# Side-chain swaps in a nanobody against a Marinobacter XRE-family regulator

The surface this nanobody covers combines exposed loop backbone, a small hydrophobic patch of proline and leucines, and helices bearing several glutamates. It belongs to a Marinobacter transcriptional regulator with an XRE-family helix-turn-helix domain. All structures and outcomes here are computed predictions, plausible but untested by experiment.

Target sequence: MTNDTENARAARLKEAVEKGPLNMNEIAEELGVARTSVLNWKRRGAINIDNLKGIAELTGYRFWWLAFGEGPKTYSEADGVSNQSPLTDVAKASPEHARLIECISHLTRIRVLTPELAEGITATLNAVAASKKD

Starting nanobody: EVQLLESGGGEVQPGGSLRLSCAASGFTISDYHMSWYRQAPGKQREWVSVITKDGQLLYAESVKGRFTISRDNAKNTLYLQMSSLRAEDTAVYYCAKKDDDDENDDLRYWGQGTLVTVKP

A model of the two together, with the target as the first chain:
């Protein structure tokens, strides 16, 4: 059964691959898969998590939008806002930083990232920064 | 009409640094995905780094942490800062502009290339 969720994901994957910066051969080579795997993802939307993360990284499309159609397609769609955000600079530092920002946003929206958990994560990051000394 | 002119190549010792520039004319670089590619002698041209039109930075695994792509939209110029250079980075480096395209082929414009040689 090809379900409606996979058909919708196929359309999003097709857009990301075709409008992204790399061709299918380059994507396939970087991910260690056959070109036909990339073609099948575009057509069917059935893709494992690791490869979906790879597509997001290689195209600049947001993982959550690719997976679920949630939120903006890419980071820069937030640029119409009235306020400059330090998170914009963080998200542009690398694909890994962008995914972290997306994860934080999602977990906040579904109320898994509570204020207590956010404080704990902050303390951990601060401890890492302090340990860089010496 | 579309022109891409790479510069900044040269010889460098292992562990050294170089900054490549790509001066673009005939189009506005911020409207397109801009890329660096490289081609070592006898090898296929491979992508190195991308700055998307949305401003996201992408790197091939082999250069992550060592290379930084950037652009200066006022000067219409793309840059590649290369650090911790290794012998395997020796190649002709090309700047590329990609248009949005159909599912199978890309339209790309290429510069003439600039040679980077990392001495053994």
């Amino acid at each position: 059964m090809t379900n409606d969720t996979e058909n919708a994901r196929a359309a999003r994957l097709k857009e990301a691959v075709e409008k992204g910066p790399l061709n299918m051969n380059e994507i396939a080579e970087e991910l260690g898969v056959a070109r036909t795997s990339v073609l099948n993802w575009k057509r069917r939307g059935a893709i494992n998590i690791d490869n979906l993360k790879g597509i997001a990284e290689l195209t600049g499309y947001r993982f959550w939008w690719l997976a679920f159609g949630e939120g903006p397609k890419t980071y820069s769609e937030a640029d119409g806002v009235s306020n400059q955000s330090p998170l914009t600079d963080v998200a542009k530092a690398s694909p890994e930083h962008a995914r972290l920002i997306e994860c934080i946003s999602h977990l906040t929206r579904i109320r898994v990232l509570t204020p207590e958990l956010a404080e704990g994560i902050t303390a951990t990051l601060n401890a890492v920064a302090a340990s860089k000394k010496d | 009409e579309v022109q891409l002119l790479e510069s900044g190549g040269g010889e460098v010792q292992p562990g050294g640094s170089l900054r490549l520039s790509c001066a673009a004319s005939g189009f506005t670089i911020s409207d397109y995905h801009m890329s660096w590619y490289r081609q070592a002698p006898g090898k296929q041209r491979e992508w190195v780094s991308v700055i998307t039109k949305d401003g996201q930075l992408l790197y091939a695994e082999s250069v992550k942490g060592r290379f930084t792509i950037s652009r200066d939209n006022a000067k219409n110029t793309l840059y590649l800062q290369m650090s911790s250079l290794r012998a395997e980075d020796t190649a002709v480096y090309y700047c590329a502009k990609k248009d949005d395209d159909d599912e199978n082929d890309d339209l790309r414009y290429w510069g003439q290339g600039t040679l980077v040689t990392v001495k053994p």

At the start, the binder's H33, V50, K98 and R108 gather around target residues K19 to P21. Its framework residues Y37 and W47 meet target E26 and E30, while CDR2 reaches target L58, G60, T74 and Y75. Each step modifies the baseline, meaning the best design so far.

## Step 1: D54T

Binder D54, in CDR2, hydrogen-bonds to target T74. Against the baseline, D54T is predicted to make a poorer binder. The variant cannot be placed reliably, so its contacts are unknown. Threonine branches close to the backbone and may fail to reach T74 as aspartate does. D54 stays.

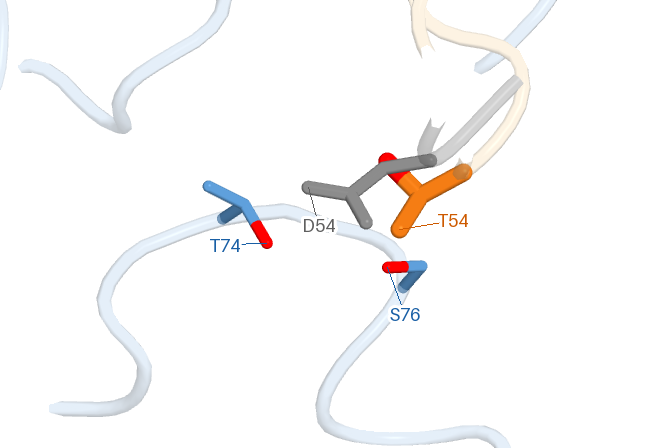
D54T overlaid on the baseline pose, with the old side chain gray, the new one orange, and target T74 and S76 blue. Dashes in these pictures mark polar contacts in a single prediction; the discussion ignores those that don't recur across predictions.

## Step 2: Q56F

Binder Q56, in CDR2, hydrogen-bonds to the backbone of target G60 and lies against G60 and Y75. Q56F raises predicted affinity above the baseline.

Phenylalanine gives up the hydrogen bond but keeps both neighbours and adds target E57. Elsewhere, binder L58 gains target L22, while some packing on target G20 and E18 is lost. A broad ring probably covers this surface better than a flexible amide does. Q56F is carried forward.

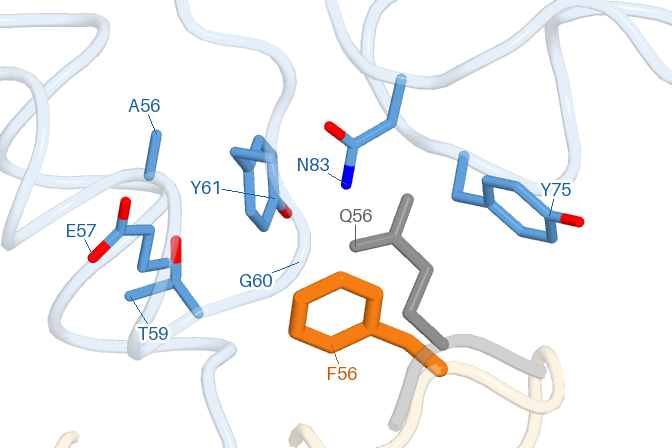
Q56F beside target E57, G60 and Y75.

## Step 3: H33E and D101E

Binder H33, in CDR1, hydrogen-bonds to the backbone of target K19 and rests on P21. Binder D101, in CDR3, has no lasting contact. Judged against the baseline, the pair confers greatly diminished binding in the model.

No dependable pose emerges. An acid at 33 could be at odds with the target loop's carbonyl oxygens, but this step cannot separate the two swaps. Both are dropped.

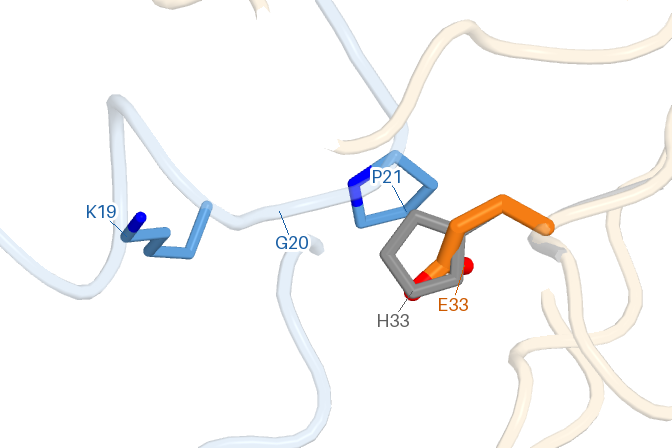
H33E overlaid on the baseline pose near target K19, G20 and P21.

## Step 4: D106S

In the baseline, binder D106 in CDR3 touches and hydrogen-bonds to target N23. D106S is predicted to leave binding about unchanged. Serine holds no steady contact, while binder H33 gains packing on target G20 and binder W47 a hydrogen bond to target E30. The bond to N23 may be worth little, or these gains may offset its loss. D106 stays.

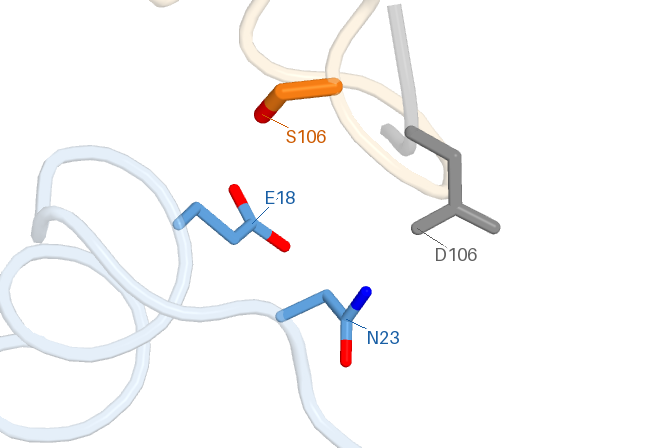
D106S with target E18 and N23.

## Step 5: H33N

This swap replaces the binder ring that sits on target P21 and bonds to the K19 backbone. H33N keeps predicted affinity near the baseline.

Asparagine preserves the hydrogen bond but loses the packing. Binder W47 and F56 pick up target E30 and T59, respectively. Histidine and asparagine can both donate a hydrogen bond, which may matter more here than the ring. The baseline keeps H33.

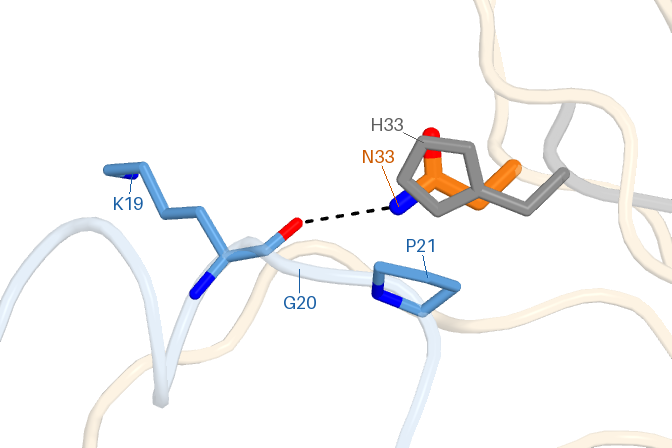
H33N beside target K19, G20 and P21.

## Step 6: F56T and D101E

Binder F56 covers target E57, G60 and Y75, whereas binder D101 has no regular partner. Together the swaps confer much weaker predicted binding than the baseline.

T56 only grazes target G60 and S76, and E101 only brushes target E18 and K19. The contacts of binder W47 and L58 also shift. Loss of aromatic coverage is a plausible cause, although neither swap is isolated. Neither is kept.

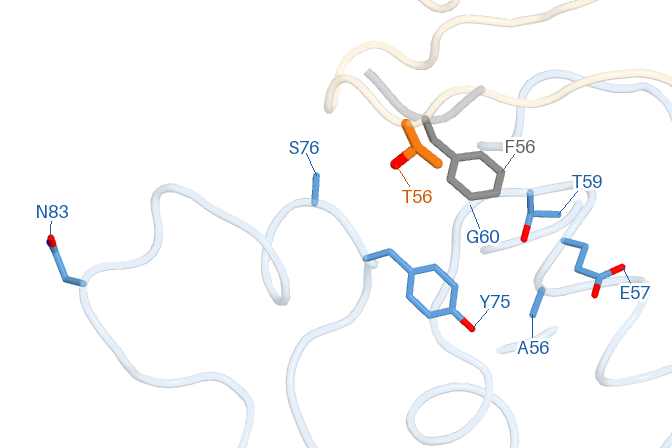
F56T among target E57, G60, Y75 and S76.

## Step 7: D101Y and R108Y

Both positions lie in the binder's CDR3, where D101 makes no steady contact and R108 hydrogen-bonds to the backbone of target P21. The pair is predicted to give a poorer binder than the baseline.

Y108 retains that bond, and Y101 makes glancing contact with target E18. The bond alone therefore seems insufficient, and arginine's charge may matter, though either swap could be responsible. Both are set aside.

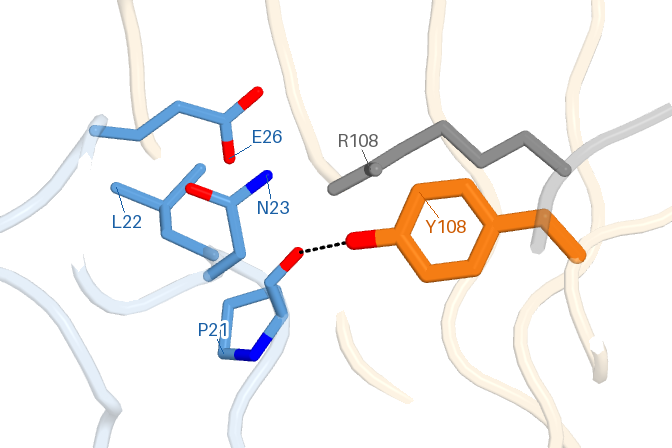
R108Y near target P21, L22, N23 and E26.

## Step 8: R108Y

Here binder R108, with its bond to the target P21 backbone, changes alone. R108Y lowers computed affinity relative to the baseline.

Tyrosine now only skims target P21, N23 and E26. New contacts from binder F56 to target T59 and from the binder L57 backbone to target N83 do not compensate. Arginine forms a salt bridge with target E26 in the starting design, so a positive charge probably suits this area. R108 stays.

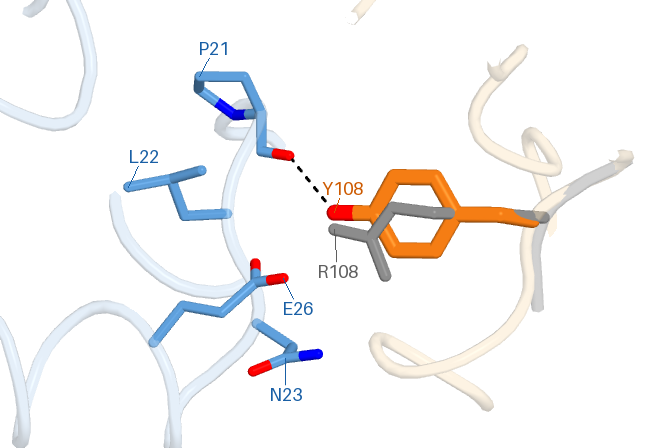
R108Y near target P21, N23 and E26, with the old binder overlaid on the new pose.

## Step 9: K98W and D106R

In CDR3, binder K98 hydrogen-bonds to the backbone of target G20, and binder D106 to target N23. Judged against the baseline, the swaps confer sharply diminished predicted binding.

The model finds no trustworthy placement. Tryptophan may crowd the target loop, or the longer, oppositely charged arginine may disturb CDR3. Tolerance of serine at 106 does not establish tolerance of arginine, so the cause remains open. Both swaps are discarded.

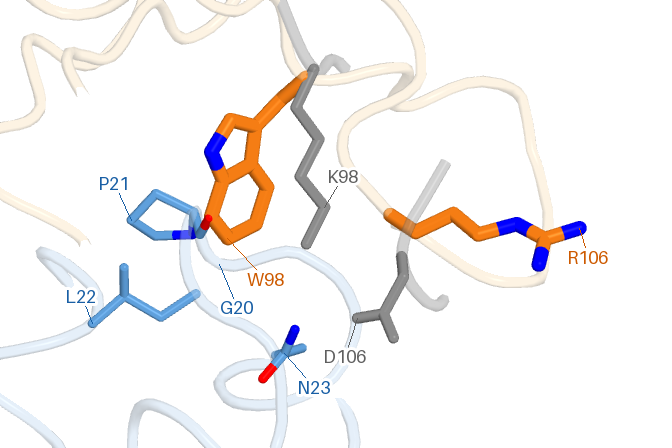
K98W and D106R overlaid on the baseline pose beside target G20, P21, L22 and N23.

## Step 10: F56Q and N104D

Binder F56 lies against target E57, G60 and Y75, and binder N104, in CDR3, against target E18 and N23. The combination is expected to bind less well than the baseline.

Q56 holds only Y75, and D104 has no stable contact. The result agrees with the preference for a ring in step 2. Repulsion between D104 and target E18 may add to the cost. The baseline stands.

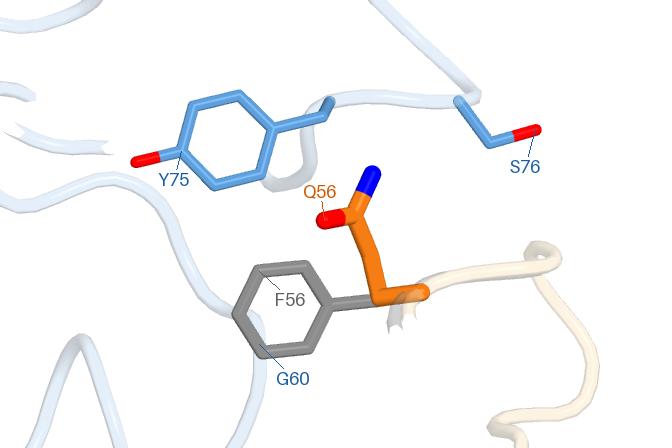
F56Q with target G60, Y75 and S76, the old binder overlaid on the new pose.

## Step 11: R108S

A short hydroxyl side chain replaces the binder arginine that reaches the target P21 backbone. R108S lowers predicted affinity from the baseline. Serine makes no lasting contact. Since both a large and a small neutral replacement fall short, arginine's combination of reach and charge is the likely advantage. R108 is retained.

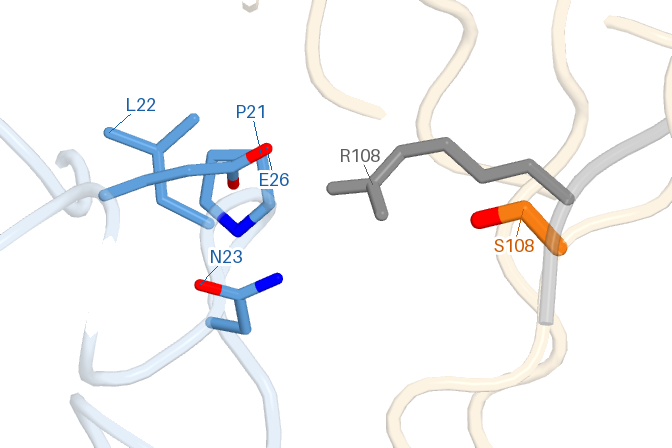
R108S with target P21, L22, N23 and E26.

## Step 12: D100Y

Binder D100, in CDR3, only brushes target K19. Compared with the baseline, D100Y confers no appreciable change in modelled binding. Tyrosine just grazes target E18 and K19, while binder H33 and W47 add contacts to target G20 and E30, respectively. The position seems too peripheral for a ring to bury much surface. The swap is not adopted.

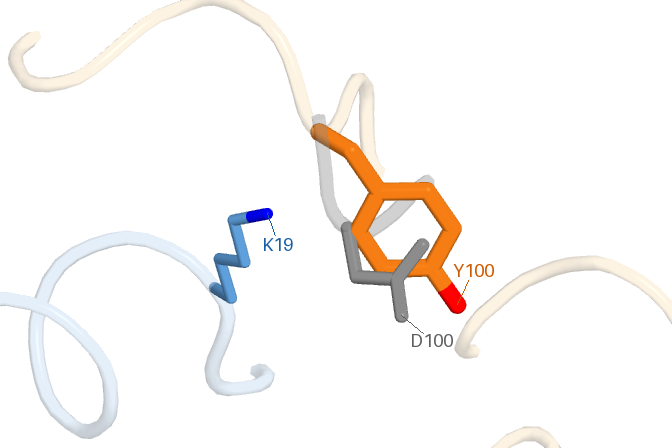
D100Y near target K19.

## Step 13: L58Q

Binder L58, in CDR2, nestles against target L22 and the target's own L58. L58Q is predicted to leave a poorer binder than the baseline.

Glutamine keeps target L58 and hydrogen-bonds to the backbone of target E57, but loses L22. A polar amide probably pays more to shed water beside these leucines than the new bond returns. The binder keeps its leucine.

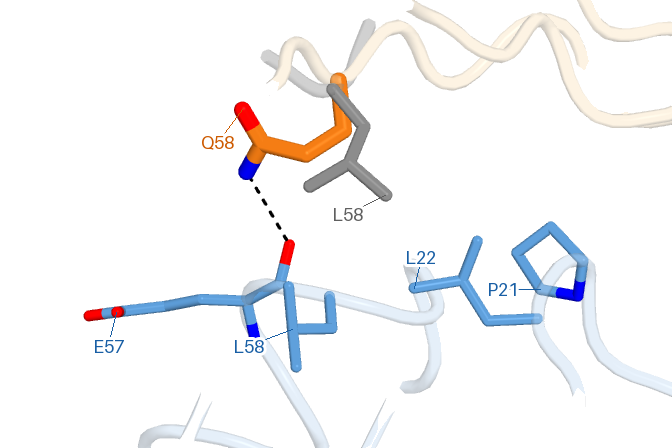
Binder L58Q among target P21, L22, E57 and L58.

## Step 14: D54F and L58F

In this baseline, binder D54 lightly touches target T74 and S76, and binder L58 meets the two target leucines. The paired swaps lower predicted affinity far below the baseline.

There is no reliable pose from which to read contacts. Two bulky rings may overcrowd the CDR2 face, but the damage cannot be assigned to either one. Neither is carried forward.

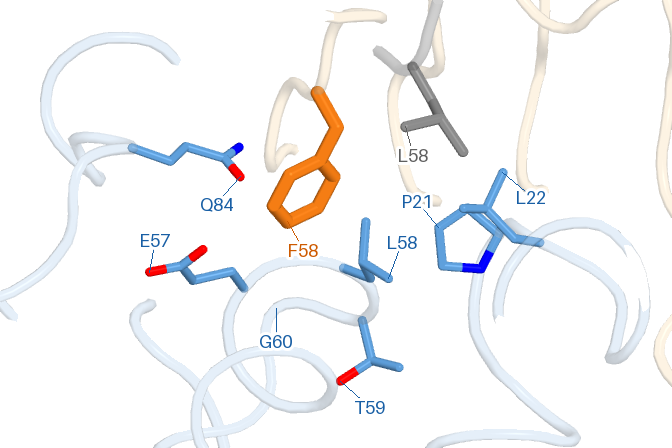
Binder L58F with target P21, L22, E57 and L58.

## Step 15: F56Y

This swap adds a hydroxyl to the binder ring lying on target E57, G60 and Y75. Judged against the baseline, F56Y confers improved predicted binding.

Tyrosine preserves that packing and hydrogen-bonds to the E57 backbone. Binder H33, W47 and D105 also gain contacts with target G20, E30 and N23, respectively. Unlike L58Q, this swap bonds to E57 without giving up existing packing, which probably explains the benefit. Y56 joins the baseline.

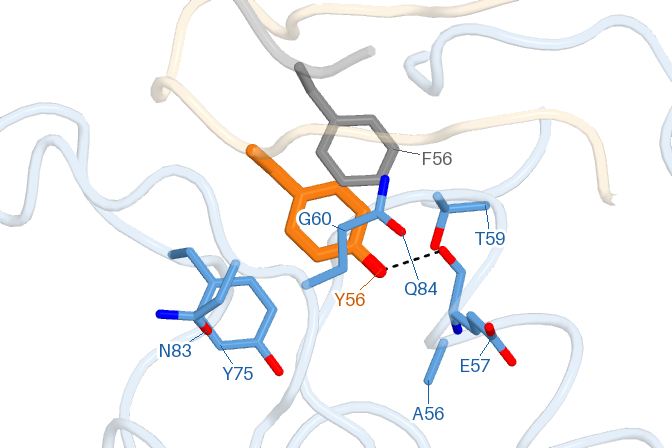
F56Y beside target E57, G60 and Y75.

## Step 16: H33D

Binder H33 now rests on target G20 and P21 while bonding to the K19 backbone. H33D is predicted to make a far poorer binder than the baseline.

No convincing pose is found. Aspartate is close in size to the tolerated asparagine, which points to chemistry as the cause. A carboxylate cannot donate a hydrogen bond to a backbone carbonyl, and its charge is costly to bury. H33 stays.

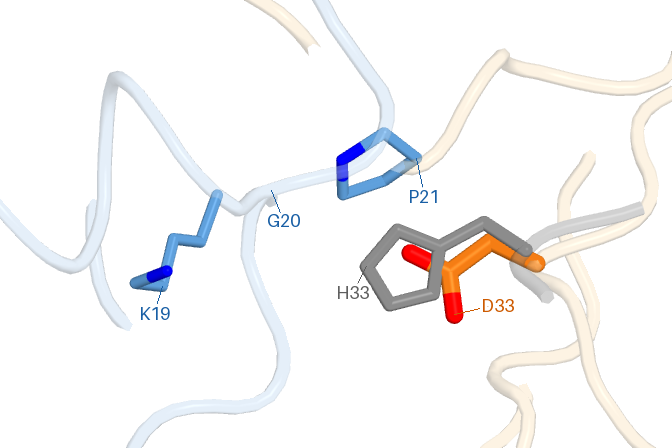
H33D overlaid on the baseline pose at target K19, G20 and P21.

## Step 17: D54N and D105P

Binder D54 here hydrogen-bonds to target T74, touches S76 and shares a backbone-to-backbone bond with E77. Binder D105, in CDR3, lies against target N23. Together the swaps raise computed affinity above the baseline.

N54 keeps T74 and S76 but loses the E77 bond, and P105 rests on target E18. Binder K98 and D106 trade their hydrogen bonds to target G20 and N23 for packing. These contacts do not clearly explain the gain. Removing two negative charges may help against an acidic surface, and proline may stiffen CDR3. Both swaps are carried forward, with their separate contributions unknown.

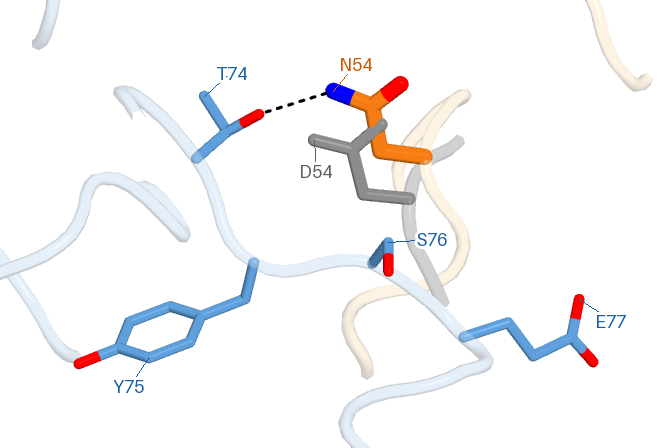
D54N with target T74, Y75, S76 and E77.

## Step 18: Y56F and D102E

Binder Y56 bonds to the target E57 backbone and covers E57, G60 and Y75. Binder D102, in CDR3, scarcely reaches target K19. Against the baseline, the pair confers diminished predicted binding.

F56 keeps the packing and adds target T59 but lacks the hydrogen bond, while E102 remains marginal. Given step 15, the missing hydroxyl is the likelier cause, although D102E is not tested alone. Neither swap is kept.

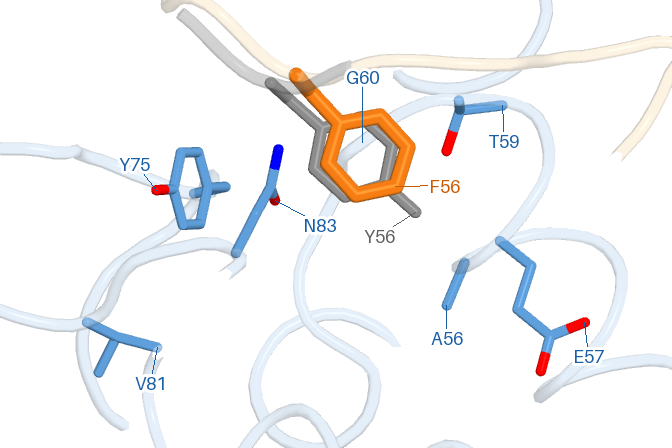
Y56F beside target E57, T59, G60 and Y75.

## The design with D54N, Q56Y and D105P

The best design overall comes from step 17. It is predicted to bind far better than the start, and its interface is modelled with confidence.

Final nanobody: EVQLLESGGGEVQPGGSLRLSCAASGFTISDYHMSWYRQAPGKQREWVSVITKNGYLLYAESVKGRFTISRDNAKNTLYLQMSSLRAEDTAVYYCAKKDDDDENPDLRYWGQGTLVTVKP

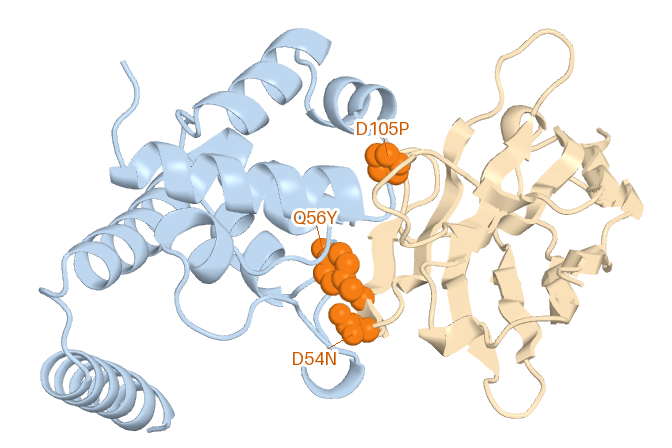
The whole final complex, with the target pale blue, the binder pale orange, and binder N54, Y56 and P105 as orange spheres.

## What this target wants from a binder

In CDR2, the predictions favor tyrosine at 56, whose ring covers target E57, G60 and Y75 and whose hydroxyl can reach the E57 backbone. They favor leucine at binder position 58 against the target's leucines. Asparagine at 54 preserves the bond to target T74 and helps when paired with proline at 105.

Along the target's E18 to P21 stretch, they favor hydrogen-bond donors from the binder: histidine or asparagine at 33, arginine at 108, and probably lysine at 98, which is varied only in a pair. Framework Y37 and W47 engage target E26 and E30, though no step tests them. Binder positions 100 and 106 show some latitude, accepting tyrosine and serine, respectively.

The predictions argue against an acid at binder position 33, threonine at 54, losing the ring at 56, glutamine at 58 and neutral replacements at 108. The bulky pairs D54F with L58F and K98W with D106R are also best avoided.